Client: My target is a gamma-glutamylcyclotransferase family protein from Limnohabitans sp. Rim8: MNYYIFIYGTLLPGLGLHPHMLGGLWVADARCHAHLYDLGEYPGMTRSMPGDPSCVTGEVYTVDESHLHRLDELEGLVPGNDEASLYLRQRITLVNPGNLLSFEVWGYFYNGSLTGCPRIHSGDYKEYLSCKFSGLRE

My starting design is a 69-residue minibinder: SHFSIETLTLIVQLLFKLLQEAEKNGESSELQEAIEELLQMFAEMRQEKEEEYAASSSSSSSKKKKKKN

Co-folded model of the target and the binder:
Amino acid sequence: MNYYIFIYGTLLPGLGLHPHMLGGLWVADARCHAHLYDLGEYPGMTRSMPGDPSCVTGEVYTVDESHLHRLDELEGLVPGNDEASLYLRQRITLVNPGNLLSFEVWGYFYNGSLTGCPRIHSGDYKEYLSCKFSGLRE
Amino acid sequence: SHFSIETLTLIVQLLFKLLQEAEKNGESSELQEAIEELLQMFAEMRQEKEEEYAASSSSSSSKKKKKKN
């Protein structure tokens, strides 16, 4: 059984966790309506209110069930215990400026505190990192 | 046999949309499985063609790692 998952952070091509997508297959570039935050070493998206125009930019991959379970573990999902989970895997509705991809897939929503976490207003984590490090000596 | 990466990208995207419509409409599991098999096949072809293009554009150590390491 194959699952379709939206990724928007460190799993993206060229970023540090992308090797964990090995065995999965790219399907589409995509966006969803959500807010995006800088959590330090990785980003997190959270749900937004209906009508909020903010988008998160990412990609959809197809993965098998065993691969999905490995991603759940990597994202700190604790089966049967939402409160203890770092991210929750939920259905999302994609928004695409193209004409083909207005449908639901899986996505990881951050489930922790946002206190002190900067918002990434562009919703584009790769662009954000490019700007963040071009202005710093790190 | 000689589909471009651009053509394969379009085929994958169309099959993905078709699968979602079939699921929403409650189409038979046989139809949904057939669509998903085609999606898998063309997504694999696309990935293989991307790797071929990357390999022909680069002959560095990353090419070796990408292939077998």
């Amino acid at each position: 059984m194959n699952y379709y998952i939206f990724i928007y952070g460190t799993l993206l091509p060229g970023l540090g966790l992308h090797p964990h997508m090995l065995g999965g297959l790219w399907v589409a570039d995509a966006r969803c309506h959500a807010h995006l935050y800088d959590l330090g070493e990785y980003p997190g998206m959270t749900r937004s209110m209906p009508g909020d125009p903010s988008c998160v930019t990412g990609e959809v991959y197809t993965v098998d069930e065993s691969h999905l379970h490995r991603l759940d573990e990597l994202e700190g999902l604790v089966p049967g215990n939402d409160e203890a989970s770092l991210y929750l895997r939920q259905r999302i509705t994609l928004v695409n400026p193209g004409n083909l991809l207005s449908f639901e897939v899986w996505g990881y929503f951050y489930n922790g505190s946002l206190t002190g976490c900067p918002r990434i207003h562009s919703g584009d984590y790769k662009e954000y990192l490019s700007c963040k490090f071009s202005g710093l000596r790190e | 046999s000689h589909f471009s990466i651009e053509t394969l990208t379009l085929i994958v995207q169309l099959l993905f949309k078709l699968l979602q419509e079939a699921e929403k409409n409650g189409e038979s599991s046989e139809l949904q499985e057939a669509i998903e098999e085609l999606l898998q096949m063309f997504a694999e072809m696309r990935q293989e063609k991307e790797e071929e293009y990357a390999a022909s554009s680069s002959s560095s150590s990353s090419k070796k790692k990408k292939k077998k390491n």

Where does it sit?

Consultant: Its two helices lie against a largely hydrophobic patch of target strands and nearby loops. On binder helix 1, Phe16 rests against the target's Tyr4, Val27, Val60 and Phe103. Helix 2 runs past the target's Tyr4, Leu25 and Trp26. All structures and outcomes here are computed predictions, plausible but unverified by measurement. Each variant is compared with the incumbent, the best design so far.

Client: Does L14P with E36M hurt or help binding?

Consultant: It is predicted to hurt badly. Binder Glu36 hydrogen-bonds to target Tyr4, while Leu14 has no lasting contact, and the variant finds no reliable placement. Proline may break helix 1, and methionine is a poor hydrogen-bond partner, so either mutation could be responsible.

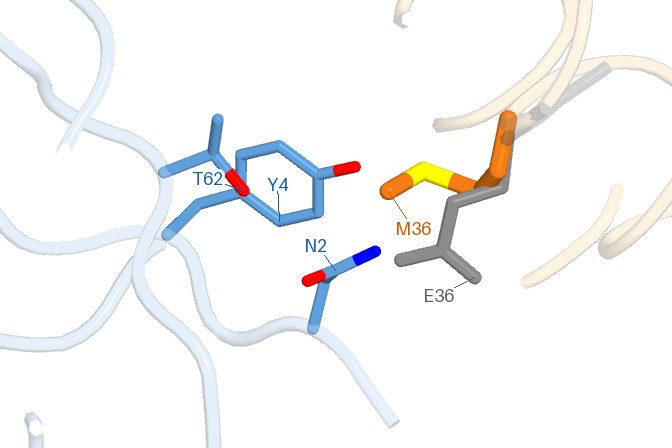
E36M is overlaid on the incumbent's pose, with the old side chain gray, the new one orange, and target Asn2, Tyr4 and Thr62 blue. Throughout, dashed lines are the polar contacts of just the one model drawn; some don't hold up in repeat predictions, and the text doesn't count them.

Client: I'm worried Q13M with A43Q might wreck binding. Should I be?

Consultant: Yes, binding is predicted to worsen greatly. Binder Gln13 only grazes target Trp26, Val27 and Ala28, while Ala43 sits against target Leu25. The variant has no convincing bound arrangement. Glutamine may be too large at 43, though the pair hides each mutation's share.

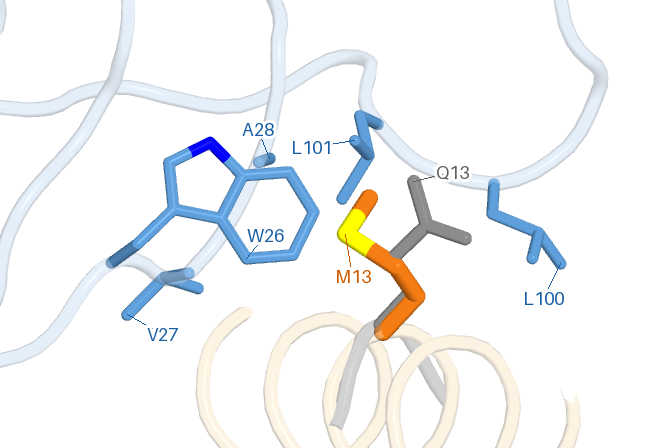
Q13M is overlaid on the incumbent's pose beside target Trp26, Val27 and Ala28.

Client: Does L14Q with R46Y weaken binding?

Consultant: Yes, predicted binding drops sharply. Binder Arg46 lies against target Trp26, and the variant cannot be placed with confidence. A rigid ring may fit there less well than a flexible chain. Alternatively, Leu14, despite lacking a steady target contact, may support the binder's fold.

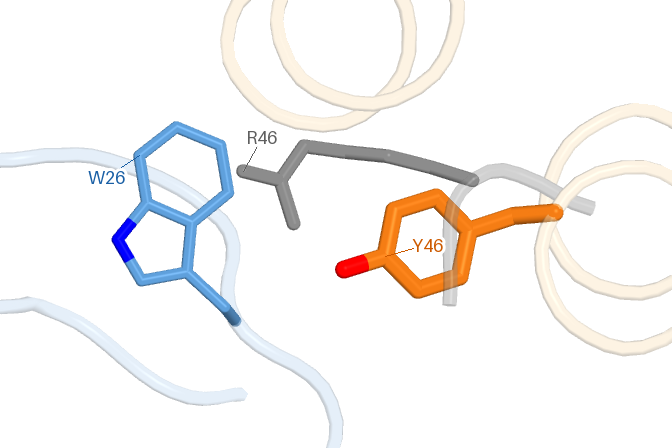
R46Y is overlaid on the incumbent's pose beside target Trp26.

Client: Is the binder improved by F16N with A43R?

Consultant: It appears not; predicted binding is far worse, with no dependable pose. Small, polar asparagine probably cannot cover the hydrophobic patch under binder Phe16. Arginine in place of Ala43 might also crowd target Leu25.

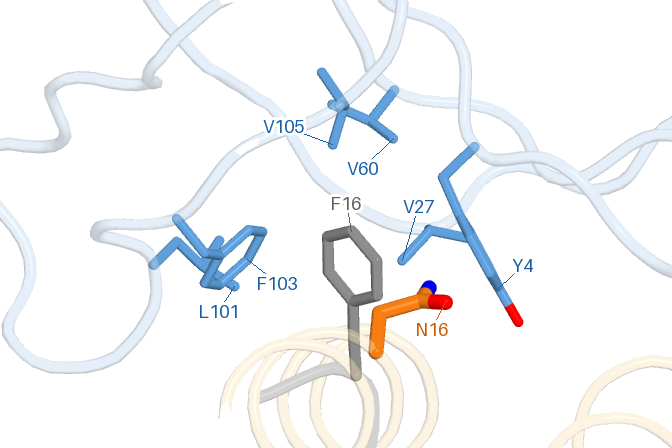
F16N is overlaid on the incumbent's pose among target Tyr4, Val27, Val60 and Phe103.

Client: Does L19F disrupt association with the target?

Consultant: No, association is predicted to improve, and this variant becomes the incumbent. Both leucine and phenylalanine at binder position 19 lean on target Tyr4, and the pose shifts. The broader aromatic surface may suit the tyrosine ring better, or seat the whole binder more favorably.

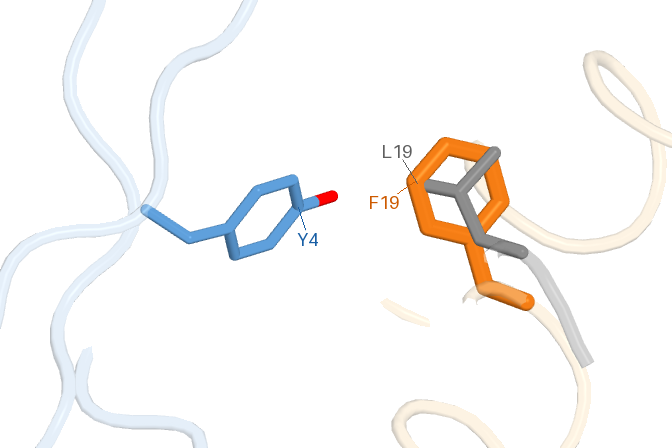
L19F is shown beside target Tyr4.

Client: Does Q40I with K66R hurt or help?

Consultant: It helps predicted binding, and both mutations are carried forward. In the incumbent, binder Gln40 only brushes target Asn2 and Leu25, whereas Ile40 settles against Leu25, a plausible hydrophobic match. Binder loop position 66 has no steady target contact with either residue. This pair alone cannot assign the credit.

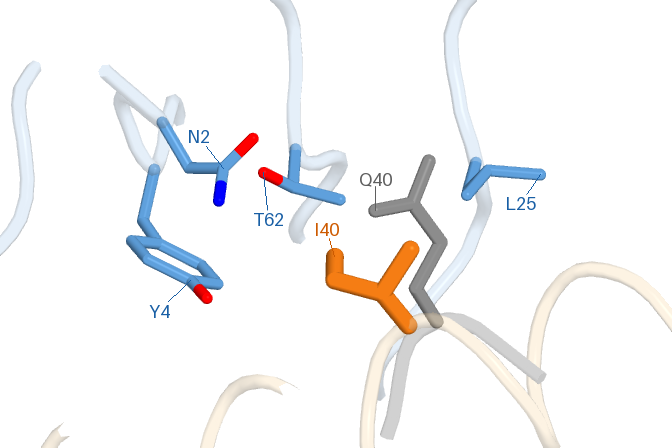
Q40I is shown with target Asn2, Tyr4, Leu25 and Thr62.

Client: Should I worry that K17F with Q20M might wreck binding?

Consultant: No, it is expected to enhance binding, and both mutations join the incumbent. Binder Phe17 rests on target Phe103, which lysine hardly reached. Met20 keeps glutamine's contact with Phe103 and extends to target Tyr4. Binder Gln13 and Lys24 also gain hydrogen bonds to the target backbone, at Asp29 and Ser102 respectively. Together, the nonpolar side chains probably seat helix 1 more snugly.

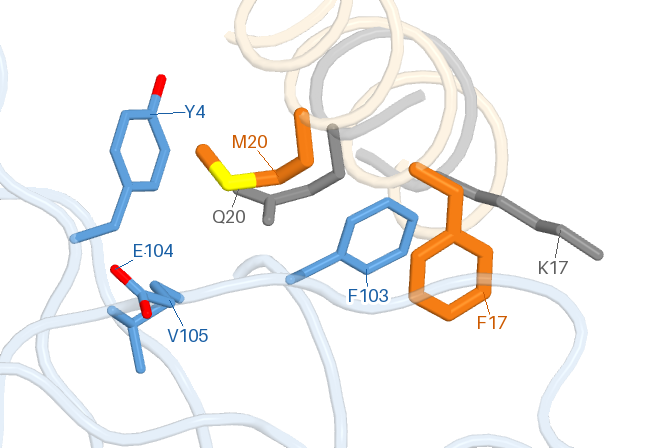
Q20M and K17F are shown with target Tyr4, Phe103, Glu104 and Val105.

Client: Does M20F with A43N weaken binding?

Consultant: Yes, severely, in the prediction. Binder Met20 spans target Tyr4 and Phe103, and Ala43 meets target Leu25, but the variant has no trustworthy pose. A stiff ring may not fit where methionine bends, or asparagine may be too large and polar at 43.

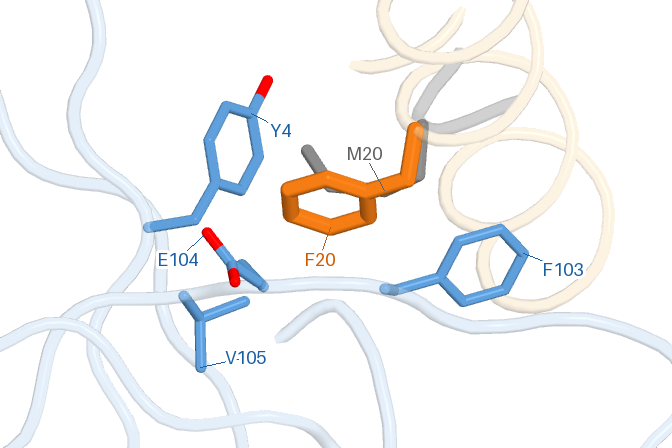
M20F is overlaid on the incumbent's pose near target Tyr4 and Phe103.

Client: Is the binder improved by F19A?

Consultant: It appears not; modelled binding worsens. Alanine scarcely reaches target Tyr4, where phenylalanine packed, and the hydrogen bonds to the target backbone at Asp29 and Ser102 disappear. A large side chain here seems to help position the rest of helix 1.

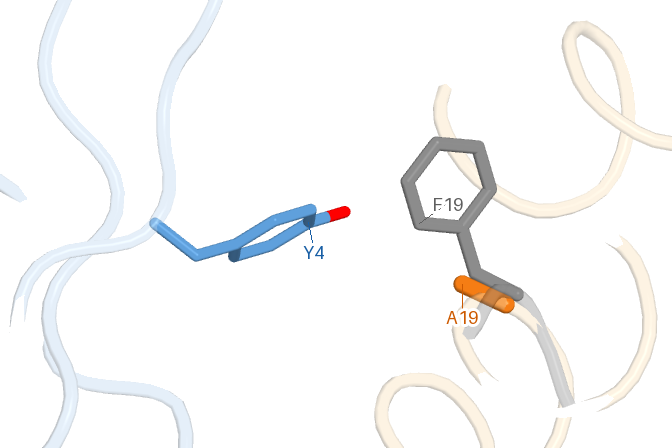
F19A is shown beside target Tyr4.

Client: Does M20L with L39K disrupt association?

Consultant: Yes, predicted association is heavily disrupted, leaving no credible placement. Binder Leu39 lies on target Tyr4 and Val27, where lysine would probably bury a charge. Branched leucine might also span target Tyr4 and Phe103 less well than Met20, but its effect isn't isolated.

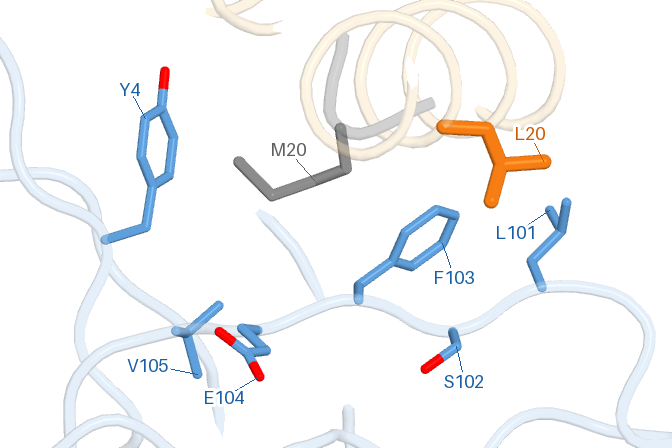
M20L is overlaid on the incumbent's pose near target Tyr4, Phe103 and Val105.

Client: Does L39F hurt or help?

Consultant: It hurts predicted binding a great deal. Phenylalanine still meets target Tyr4 and Val27, but binder Phe16 loses target Leu94, and Met20 loses Tyr4. The larger ring probably wedges its neighbors away, so keeping a residue's own contacts is no guarantee of fit.

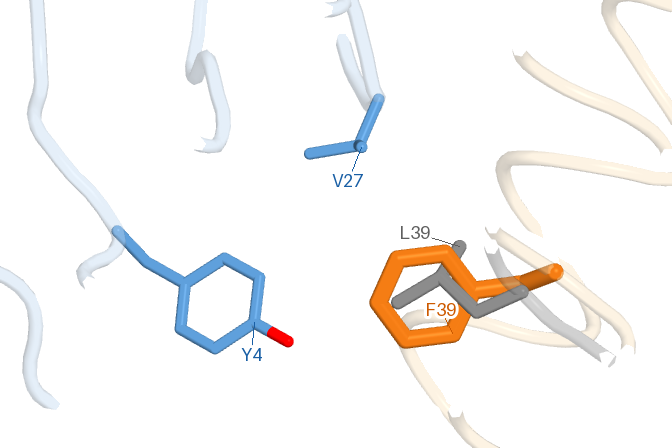
L39F is shown with target Tyr4 and Val27.

Client: I'm worried R46L with Q47K might wreck binding. Should I be?

Consultant: No, predicted binding is about the same, so the incumbent stays. Binder Leu46 rests on target Trp26 as arginine did. Lys47 preserves glutamine's packing on target Leu25 and its hydrogen bond to the Gly24 backbone. Binder Glu21 gains contact with target Phe103, without evident benefit. The replacements seem to do the same jobs.

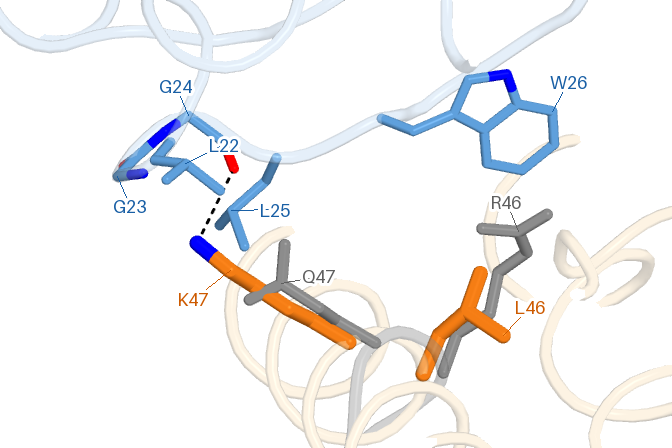
Q47K and R46L are shown with target Gly24, Leu25 and Trp26.

Client: Does E36D weaken binding?

Consultant: Yes, the predicted loss is large. Aspartate keeps the hydrogen bonds to target Asn2 and Tyr4 but loses glutamate's packing on Asn2. Binder Val12 leaves target Trp26, and the bonds to the target backbone at Asp29 and Ser102 go. The shorter side chain may pull the binder out of position to reach its partners.

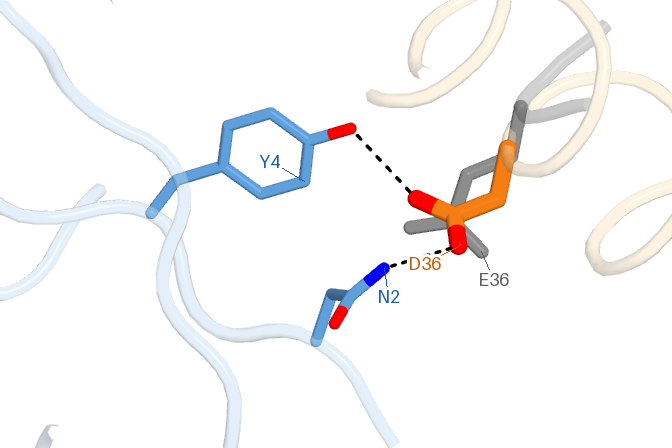
E36D is shown with target Asn2 and Tyr4.

Client: Is the binder improved by F17Y with L39F?

Consultant: It appears not; computed binding is much worse. Binder Tyr17 gives up target Phe103 and merely skims Asp29. Phe39 retains target Tyr4 and Val27, but binder Met20 loses Tyr4, and Lys24 loses its bond to target Ser102. L39F is very damaging alone, so tyrosine's share is uncertain.

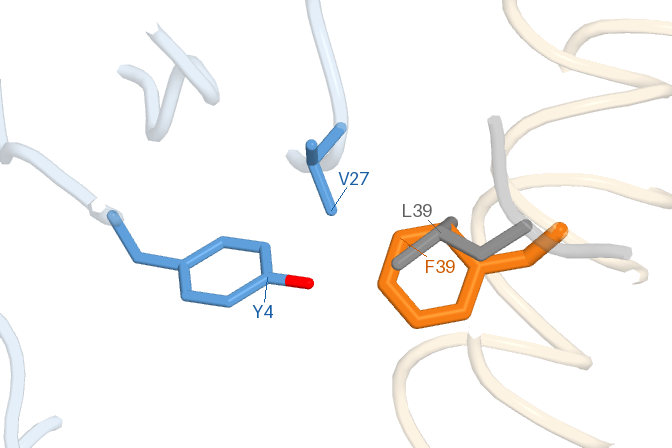
L39F is shown in this paired variant beside target Tyr4 and Val27.

Client: Does E36D with E51D disrupt association?

Consultant: Yes, a major disruption is predicted. Binder Asp36 bonds to target Tyr4 but no longer to Asn2. Binder Val12 loses target Trp26, and Gln13 loses target Ala28 and Asp29. A new salt bridge from binder Glu23 to target Arg91 doesn't compensate. Position 51 has no steady contact either way, so E36D, harmful alone, is the likely cause.

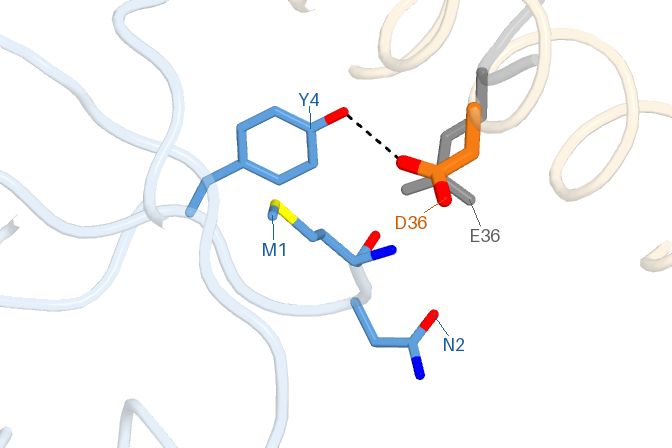
E36D is shown with target Met1, Asn2 and Tyr4.

Client: Does L39E hurt or help?

Consultant: It is predicted to hurt greatly. Leucine covers target Tyr4 and Val27, while the glutamate variant has no reliable bound position. Burying a carboxylate against that surface probably costs its hydration and returns little.

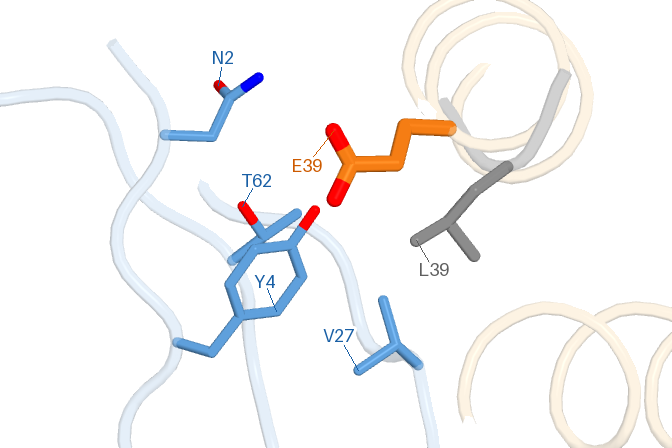
L39E is overlaid on the incumbent's pose near target Asn2, Tyr4, Val27 and Thr62.

Client: Should I worry that Q13W might wreck binding?

Consultant: Binding is predicted to worsen, yes. Binder Gln13 lies along target Trp26 and Ala28 and bonds to the Asp29 backbone, whereas tryptophan only grazes Val27 and Ala28. Binder Phe17 gains target Leu101, but Val12 loses target Trp26 and Leu39 loses target Val27. An exposed strand backbone seems better served by a slim amide than a bulky ring.

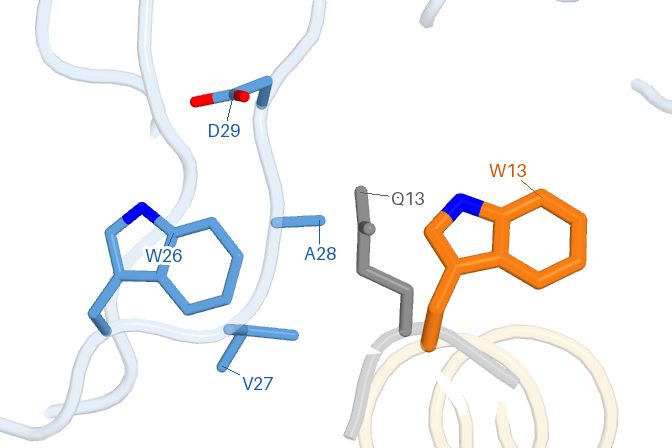
Q13W is shown with target Trp26, Val27, Ala28 and Asp29.

Client: Does F16V with E36T weaken binding?

Consultant: Yes, modelled binding falls steeply, and no convincing pose emerges. In the incumbent, binder Phe16 nestles among target Tyr4, Val27, Ala28, Val60, Leu94 and Val105, while Glu36 bonds to target Asn2 and Tyr4. Both replacements are shorter and beta-branched, so either could lose reach or unsettle its helix.

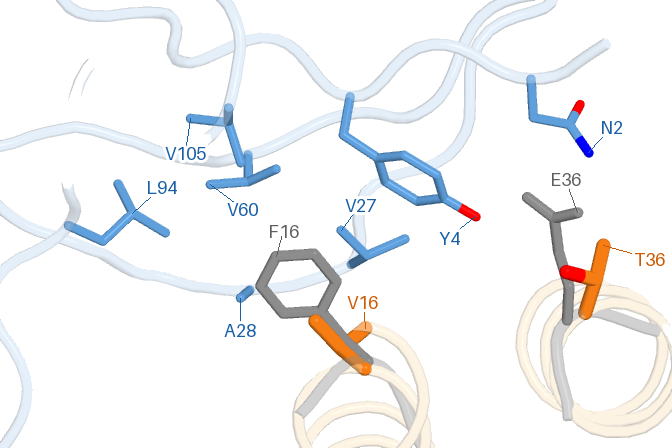
F16V and E36T are overlaid on the incumbent's pose near target Asn2, Tyr4, Val27 and Val60.

Client: Is the binder improved by I40Q?

Consultant: It appears not; predicted binding hardly changes, and the incumbent keeps Ile40. Glutamine trades packing on target Leu25 for glancing contact with Asn2, Leu25 and Thr62. That packing seems dispensable in this background, so the contacts don't clearly explain the earlier gain from Q40I with K66R.

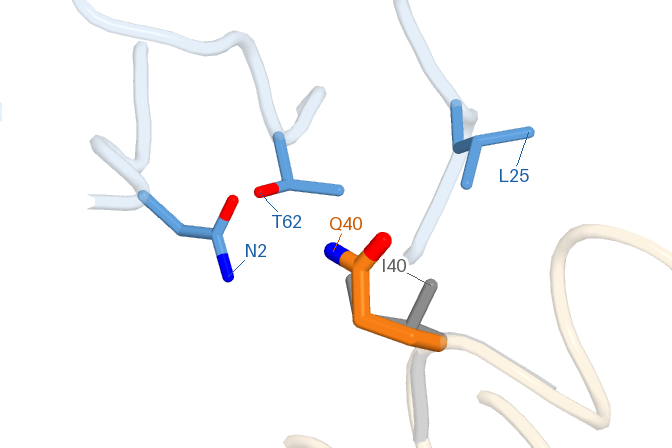
I40Q is shown with target Asn2, Leu25 and Thr62.

Client: Which design comes out best overall?

Consultant: The one carrying K17F, L19F, Q20M, Q40I and K66R. It is predicted to bind far better than the start, with a confidently modelled interface. Its sequence is: SHFSIETLTLIVQLLFFLFMEAEKNGESSELQEAIEELLIMFAEMRQEKEEEYAASSSSSSSKKKRKKN

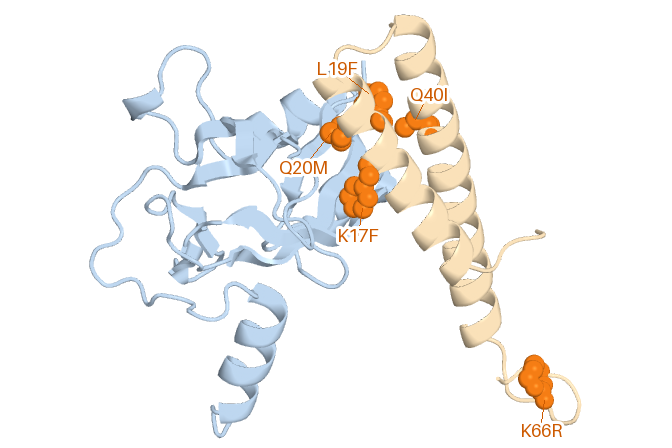
The whole final complex is shown with the target pale blue, the binder pale orange, and side chains that differ from the start as orange spheres.

Client: What does this target want from a binder?

Consultant: The predictions favor a closely fitted hydrophobic center with hydrogen bonds around it. On binder helix 1, that means Phe16 in the patch around target Val27 and Val60, and a large aromatic at 19 against target Tyr4, where phenylalanine beats leucine and alanine. Phe17 and Met20, favored as a pair, cover target Phe103. Polar Gln13 and Lys24 reach the target backbone on either side.

On helix 2, they favor leucine's size and nonpolar character at 39, and glutamate's full length at 36 for target Asn2 and Tyr4. Positions 40, 46 and 47 tolerate the alternatives glutamine, leucine and lysine, respectively.

They argue against a charge or an aromatic ring at 39, aspartate at 36 and tryptophan at 13. Keeping Phe16, Leu14 and a small Ala43 also looks prudent, although every variant changing them carries another mutation that could explain the predicted loss.